Designing an antibody Fv against a TRAM domain-containing protein

The target is a TRAM domain-containing protein from uncultured Enorma sp.

Target (residues unprefixed): MKLTIERMAYGPDAVARTPEGKTVFVRGGVAGDVVEAAIDSEEKSLIHAHVERVLEPSPDRVEPPCPFVGICGG

Starting Fv (heavy chain H:, light chain L:, each numbered sequentially): VH: QVQLVQSGSEVKKPGASVKVSCKASGYDFKTNGTSWVRQAPGQGLEWMGWIFSLIDMSKYGNNLQGRVTVTTDTSTATAYMEVRSLTSDDTAVYYCARDNFAGDDEGIDVWGQGTLVTVSS VL: DVVMTQSPLSLPVTLGQPASISCRSSQSLVSANGDSYLNWFQQRPGQSPRRLIYKVSNRVSGVPDRFSGSGSGTTFTLKISRVEAEDVGIYYCMQNLHYPPTFGQGTKVEIK

This is the structural model for those sequences.
């Protein structure tokens, strides 16, 4: 699923929304990224997901995102 | 109704530890975070840390020097906070609060009644 | 950490008159989606804080419409259109965009 990372939750995990407004808790994103994410679990009020790749990196990133998700080890 | 009920006040000596409980009801405890905030007498609010049970993740404020541990028991919908190596500077009211991830109104929204911890020699 | 600066720190007000509290952040609170993550809390004497406003201007259900929030970027305001006796207490702004979340110092509102 394509997500815009809205903010960091606390630490490396981040918060985004589905188009319907459901909260997605995303591992591997940085606030301001647009990402492709895979769903790990879906609860009634929240989705837990992880970044498969960064589509549009945030200007706030410390390091450039890896364009090859799953290859960079991270 | 969303509610957080905390354990009662405590008096401790310097060097001891304290563990405060926070029983949640009226919401899905597993899919919400719990934040801990303290307030020294006559002072402002200081965020101490939080825990998110779904992924067993906890984080702490930058100036707590590893003395704070937060945990949960999902089966009883209870959060716990322990502060070790207490000093008189730790005298405060300690609050737990729901850190909501659902909907547009995310963040710290519902607070417990507070637990006074007094550290005196 | 993002520093949240409130002014004034003490605000004596007359019943029925307006009150205004400022909050400034050391960094922008605007998320990628354009929302600003600024909250207002009220702490009445002897009570726990309660949230009044989220995302700058949205009132929490049950909060009277005499409370309003405004602002953008780094500068924010809480207004009480007509102060009532029950509005006595300490008001805090808080940001939850940047880790860790941080509070302003608080503004004590008193009836003079």
């Amino acid at each position: 699923m394509k997500l815009t990372i809205e903010r960091m939750a606390y630490g490396p995990d981040a918060v985004a929304r589905t188009p319907e407004g459901k909260t997605v808790f995303v591992r591997g994103g940085v606030a301001g990224d647009v990402v492709e994410a895979a769903i790990d679990s879906e609860e009634k009020s929240l989705i837990h997901a992880h970044v498969e790749r960064v589509l549009e990196p945030s200007p706030d990133r410390v390091e450039p995102p890896c364009p090859f998700v799953g290859i960079c080890g991270g | 109704q969303v509610q957080l009920v905390q354990s009662g006040s405590e008096v401790k000596k310097p060097g001891a530890s304290v563990k405060v409980s926070c029983k949640a009801s009226g919401y899905d405890f597993k899919t919400n975070g719990t934040s801990w905030v303290r307030q020294a007498p006559g002072q402002g609010l200081e965020w101490m840390g939080w825990i998110f049970s779904l992924i067993d993740m906890s984080k702490y404020g930058n100036n707590l020097q590893g003395r704070v541990t937060v945990t949960t028991d999902t089966s009883t919908a209870t959060a716990y906070m322990e502060v070790r190596s207490l000093t008189s500077d730790d005298t405060a009211v300690y609050y737990c609060a729901r850190d909501n991830f659902a909907g547009d109104d995310e963040g710290i929204d519902v607070w417990g009644q507070g637990t006074l911890v007094t550290v005196s020699s | 950490d993002v520093v949240m600066t409130q002014s004034p720190l003490s605000l004596p007000v007359t019943l029925g008159q307006p009150a205004s509290i400022s909050c400034r952040s050391s960094q922008s609170l605007v998320s990628a989606n354009g929302d600003s993550y600024l909250n207002w809390f009220q702490q009445r004497p002897g009570q726990s804080p309660r949230r009044l406003i989220y995302k700058v201007s949205n009132r929490v259900s049950g909060v009277p419409d005499r409370f309003s929030g405004s602002g953008s970027g780094t500068t924010f305001t809480l207004k009480i259109s007509r102060v009532e006796a029950e509005d006595v207490g300490i008001y805090y702004c808080m940001q939850n965009l940047h880790y860790p979340p941080t509070f302003g110092q608080g503004t004590k509102v008193e009836i003079k």

None of these binders was made or assayed, so the structures and binding effects are all predictions.

1. What happens with H:L54F in CDR-H2 and L:N33L in CDR-L1? Result: The pair is expected to enhance affinity and becomes the running best. The starting Fv could not be placed reliably on the target. Now H:F54 rests against E43, L46, I47 and H48, while L:L33 meets E6. Added nonpolar surface may settle the complex, though neither swap can be credited alone.

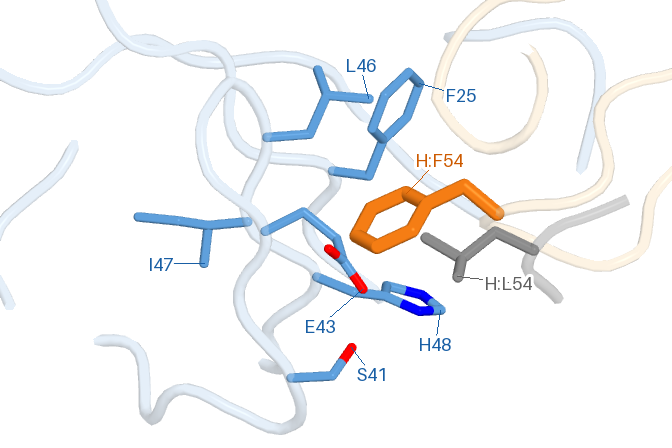
H:L54F near F25, S41, E43 and L46 to H48, with the old side chain gray, the new one orange and target residues blue. These views use one predicted model apiece and draw its polar contacts as dashes; the description keeps to bonds found in a majority of the models.

2. How does L:Y99P in CDR-L3 fare? Result: It is computed to be favorable and is carried forward. Tyrosine touched Y10; proline keeps that contact and adds M8. Its compact, rigid ring may fit this target loop more closely.

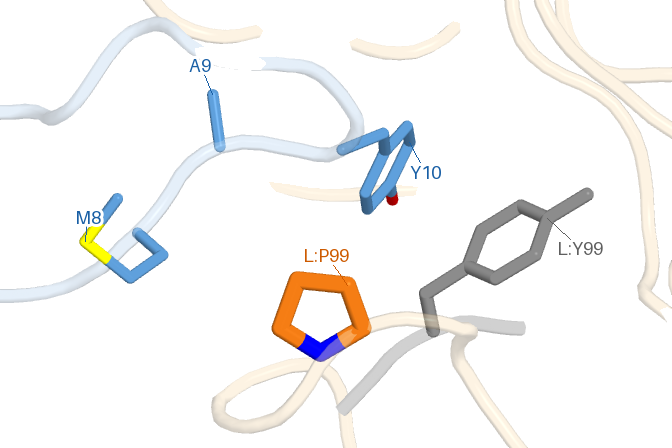
L:Y99P beside target M8, A9 and Y10.

3. What about H:K30R in CDR-H1 with H:I55V in CDR-H2? Result: Predicted affinity hardly moves, so the running best stands. Arginine preserves lysine's salt bridge to E43, and valine, like isoleucine, contacts F25 and H48. Both retain the original chemistry, although H:F52 loses touch with L46.

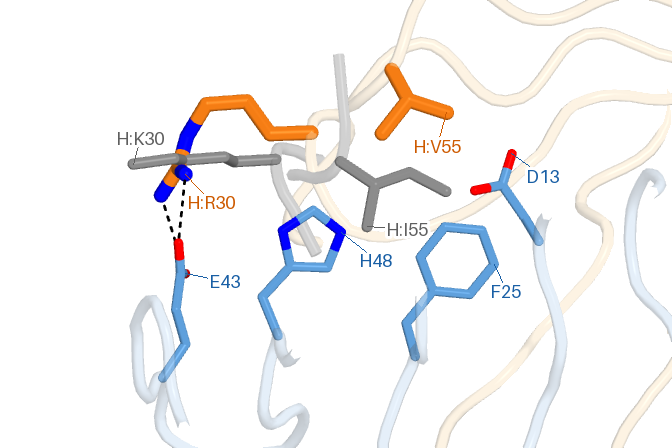
H:K30R and H:I55V with target D13, F25, E43 and H48.

4. What does L:L33D do in CDR-L1? Result: This mutant is expected to reduce affinity and is dropped. Leucine lay against T4 and E6, whereas aspartate only grazes E6 and R7. L:Y37 gains a hydrogen bond to R7, but H:W47 and H:K59 leave Y10, and H:G103 loses its bond to R17. Replacing a nonpolar contact with an acid near E6 probably unsettles the wider interface.

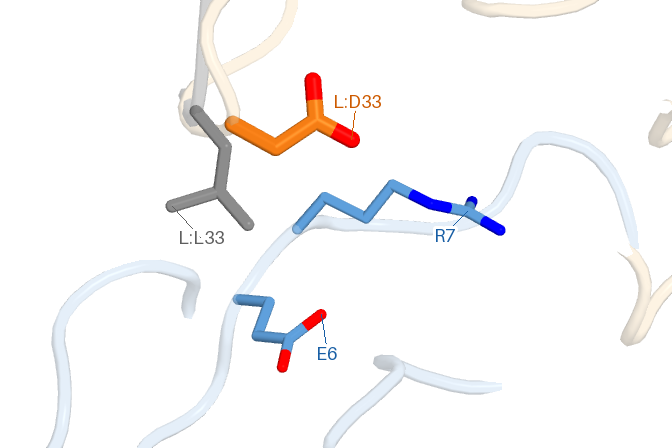
L:L33D near target E6 and R7, with the old binder overlaid on the new pose.

5. Do H:G103D and H:E106Q in CDR-H3, with L:D35G and L:Y37F in CDR-L1, change anything? Result: The computed effect is about neutral, and none is kept. Position H:103 retains its backbone hydrogen bond to R17. H:Q106 trades salt bridges with R7 and R17 for a hydrogen bond to R7. L:F37 still contacts E6 and R7 but loses the hydrogen bond to E6. Meanwhile, L:G35 removes a negative charge near E6, H:F101 reaches V15, and the H:A102 backbone bonds to T23. Gains and losses may cancel.

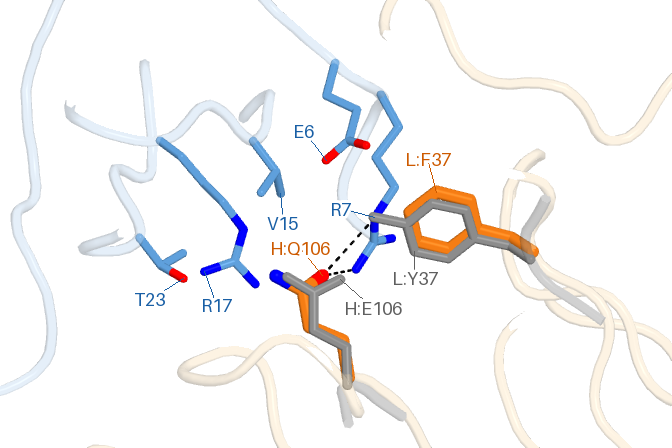
H:E106Q and L:Y37F with target E6, R7, V15, R17 and T23.

6. What follows from H:E106D alone? Result: Affinity is expected to be enhanced, giving a new running best. Aspartate keeps both salt bridges, to R7 and R17, while H:F101 gains V15 and L:Y37 gains a hydrogen bond to R7. The shorter acid may let its neighbors settle closer.

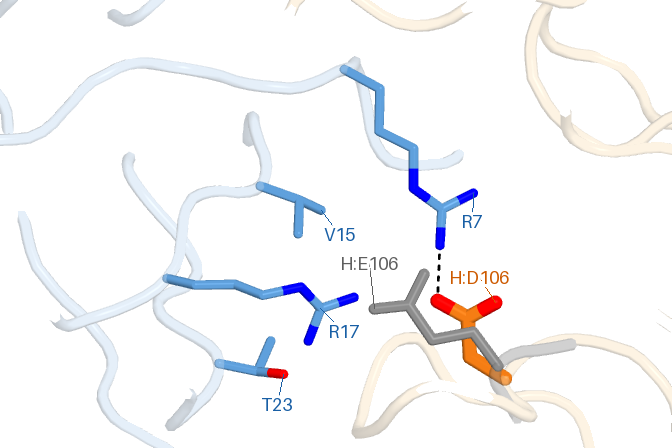
H:E106D with target R7, V15, R17 and T23.

7. Does H:S58T in CDR-H2 matter? Result: No real change is predicted, and serine stays. Neither residue makes lasting contact with the target, which probably explains why the extra methyl group does so little.

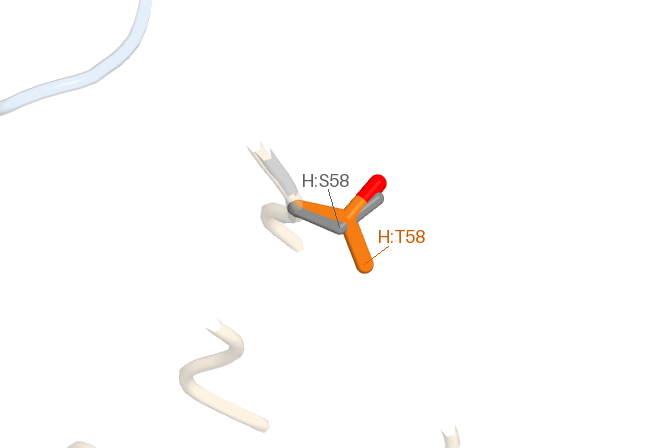
H:S58T, with no target residue close enough to draw.

8. How do H:F54W, H:A102D, L:S31T and L:N96L, spread over four CDRs, fare together? Result: They are computed to be strongly unfavorable and are discarded. H:W54 keeps phenylalanine's contacts, adds E42 and hydrogen-bonds to E43, while H:102 still only brushes T23. In the light chain, L:T31 loses serine's hydrogen bond to E6, and L:L96 touches R7 without the former backbone bond. L:A32 also loses its backbone pairing with E6, and both it and L:Y37 stop packing there. The loosened hold on this strand is the likeliest cause.

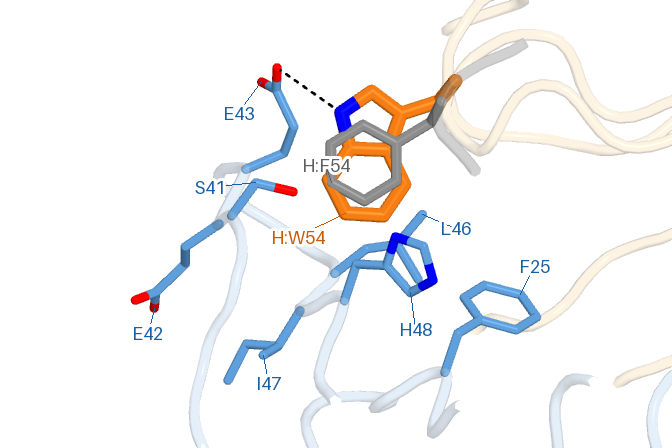
H:F54W with target F25, S41 to E43 and L46 to H48.

9. What comes of H:G103S and H:D106N in CDR-H3, L:Y37L in CDR-L1 and L:P101L in CDR-L3? Result: A large reduction in affinity is expected, so the running best holds. H:S103 loses the backbone bond to R17, and H:N106 replaces the salt bridges with a hydrogen bond to R7. L:L37 still touches R7 but gives up tyrosine's hydrogen bonds to E6 and R7. L:L101 stays against Y10, while L:S31 releases E6 and H:F101 leaves V15. The combined loss of polar contacts plausibly accounts for the decline.

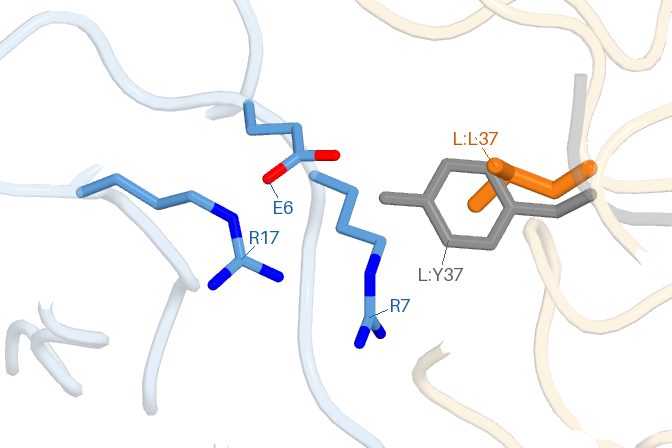
L:Y37L beside target E6, R7 and R17.

10. What about H:F54Y in CDR-H2 with L:P101G in CDR-L3? Result: The pair is computed to be unfavorable and is not kept. H:Y54 hydrogen-bonds to S41 but loses I47. L:G101 exchanges proline's packing against Y10 for a backbone hydrogen bond. H:D99 and H:F101 also lose Y10, though L:P99 gains A9. The new bonds seemingly cannot repay the lost packing.

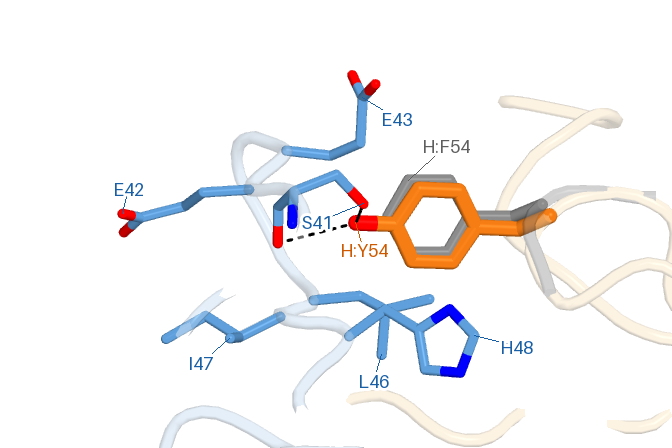
H:F54Y with target S41 to E43 and L46 to H48.

11. How does a mutant with H:F52Y and H:I55T in CDR-H2, plus H:D106E and L:Y37D, compare? Result: It is expected to reduce affinity sharply and is set aside. H:Y52 keeps F25 and exchanges L46 for H48, forming a hydrogen bond there. Polar H:T55 loses isoleucine's contacts with F25 and H48, H:E106 bridges only to R7, and L:D37 leaves E6 and R7 altogether. Contacts from H:F54 to L46, H:F101 to V15 and L:S31 to E6 also weaken or vanish. Several patches suffer at once, so no single swap can be blamed.

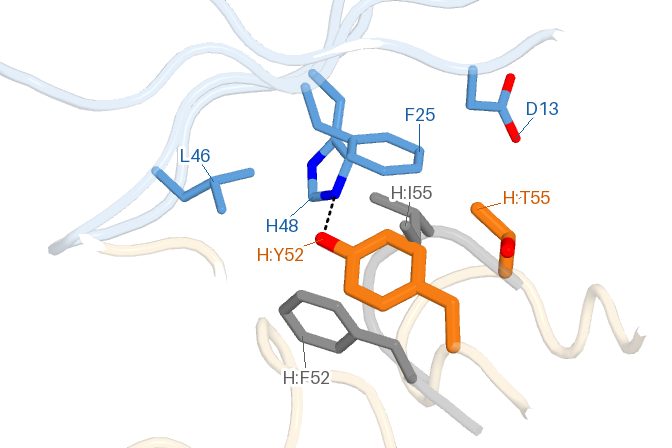
H:F52Y and H:I55T with target D13, F25, L46 and H48.

12. What is the effect of L:A32S in CDR-L1? Result: Computed affinity is essentially unchanged, and alanine remains. Serine preserves the packing and backbone pairing with E6 and adds hydrogen bonds to the I5 and E6 backbone, while L:L33 loses T4. The new bonds may merely replace bonds to water.

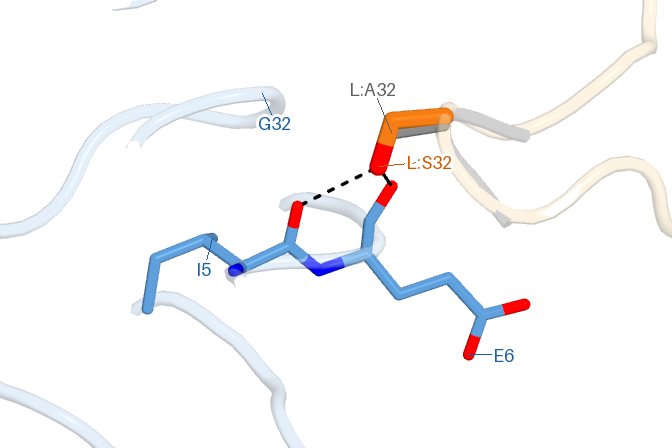
L:A32S beside target I5, E6 and G32.

13. What does H:G103T do in CDR-H3? Result: This swap is computed to be favorable and joins the running best. Glycine offered only a backbone bond to R17. Threonine lies against R17 and hydrogen-bonds to both it and the G21 backbone. That combination apparently outweighs losing the H:D106 bridge to R17 and the L:Y37 bond to R7.

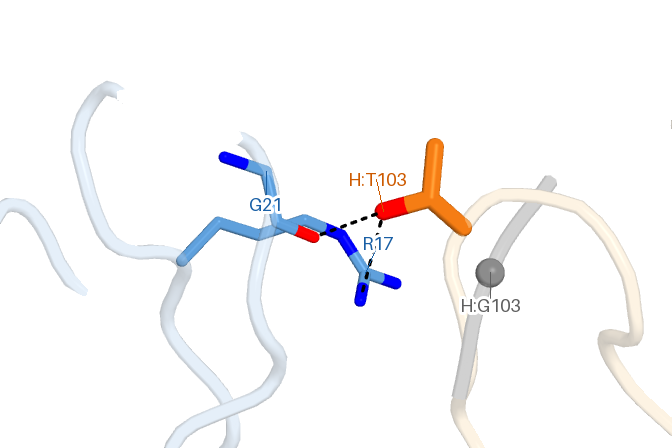
H:G103T with target R17 and G21.

14. What happens when H:F52L, H:M57G and H:S58T in CDR-H2 accompany L:A32V? Result: The set is expected to enhance affinity and is carried forward. L:V32 keeps the backbone pairing with E6 and extends its packing to A31 and G32. H:L52 retains F25 but loses L46, H:G57 gives up methionine's contacts with G11, P12 and D13, and H:T58 just skims Y10 and G11. H:D99 also releases Y10, and L:L33 leaves T4. Valine's wider reach may help, but with so many losses the contacts do not clearly explain the gain.

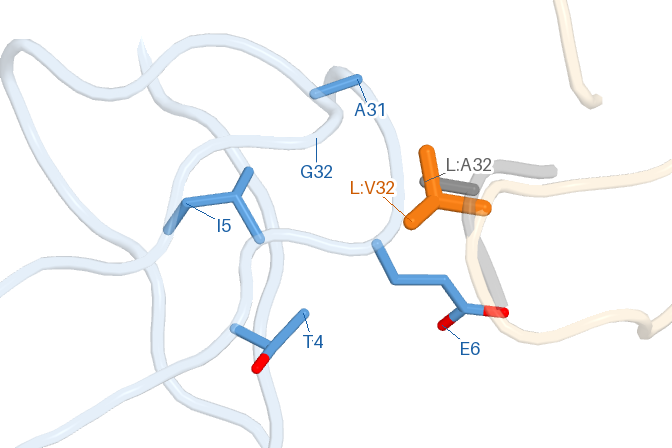
L:A32V with target T4, I5, E6, A31 and G32.

15. How do H:W50I and H:F54H in CDR-H2, H:F101W in CDR-H3 and L:S31K in CDR-L1 fare? Result: They are computed to be highly unfavorable and are rejected. The Fv no longer has a dependable placement, so its new contacts are unknown. Previously H:W50 lay against Y10, H:F54 covered the patch around L46, H:F101 spanned R7, A9, Y10, V15 and F25, and L:S31 hydrogen-bonded to E6. Altering all these anchors together probably disrupts the fit.

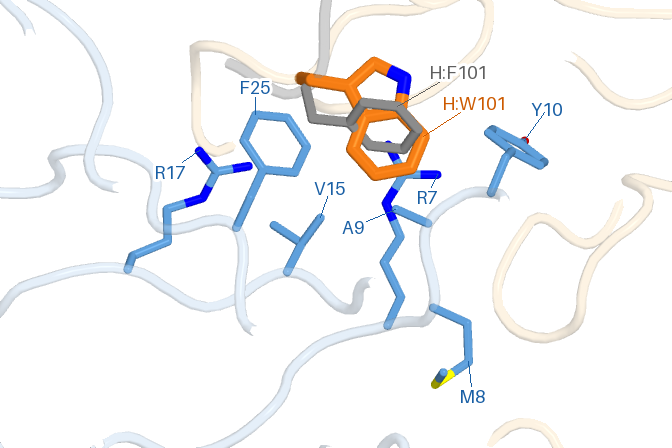
H:F101W with target R7 to Y10, V15, R17 and F25.

The best design overall is mutant 14, with a confidently modelled interface and predicted binding far better than the start. It carries H:F52L, H:L54F, H:M57G, H:S58T, H:G103T, H:E106D, L:A32V, L:N33L and L:Y99P.

Final Fv: VH: QVQLVQSGSEVKKPGASVKVSCKASGYDFKTNGTSWVRQAPGQGLEWMGWILSFIDGTKYGNNLQGRVTVTTDTSTATAYMEVRSLTSDDTAVYYCARDNFATDDDGIDVWGQGTLVTVSS VL: DVVMTQSPLSLPVTLGQPASISCRSSQSLVSVLGDSYLNWFQQRPGQSPRRLIYKVSNRVSGVPDRFSGSGSGTTFTLKISRVEAEDVGIYYCMQNLHPPPTFGQGTKVEIK

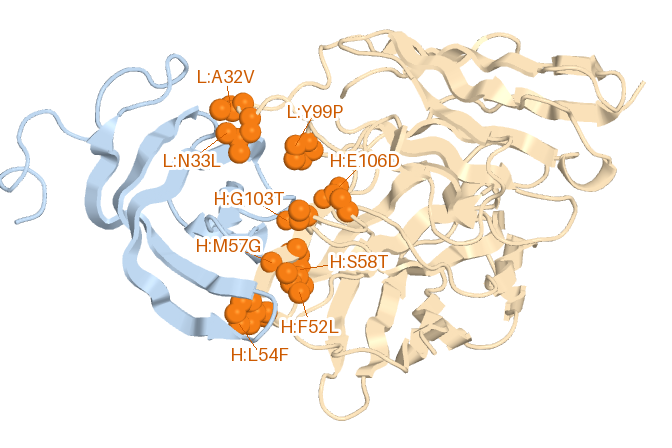
The final complex, with the target pale blue, the binder pale orange and side chains that differ from the start as orange spheres.

The predictions favor surrounding the target's Y10 with rings: H:W47, H:W50, H:F101, L:P99 and L:P101. They also favor nonpolar side chains at H:52 and H:55 against F25, and phenylalanine at H:54 against L46 to H48, though that evidence comes from combined swaps.

Along the target's E6 and R7, the preferred arrangement is a small residue pairing backbones at L:32, leucine at L:33, and hydrogen bonds from L:S31, L:Y37 and the L:N96 backbone. Single swaps support a short acid at H:106 facing R7 and threonine at H:103 facing R17 and G21.

The predictions argue against an acid at L:33, giving up packing around Y10 for hydrogen bonds, and loosening several contacts with E6 and R7 at once.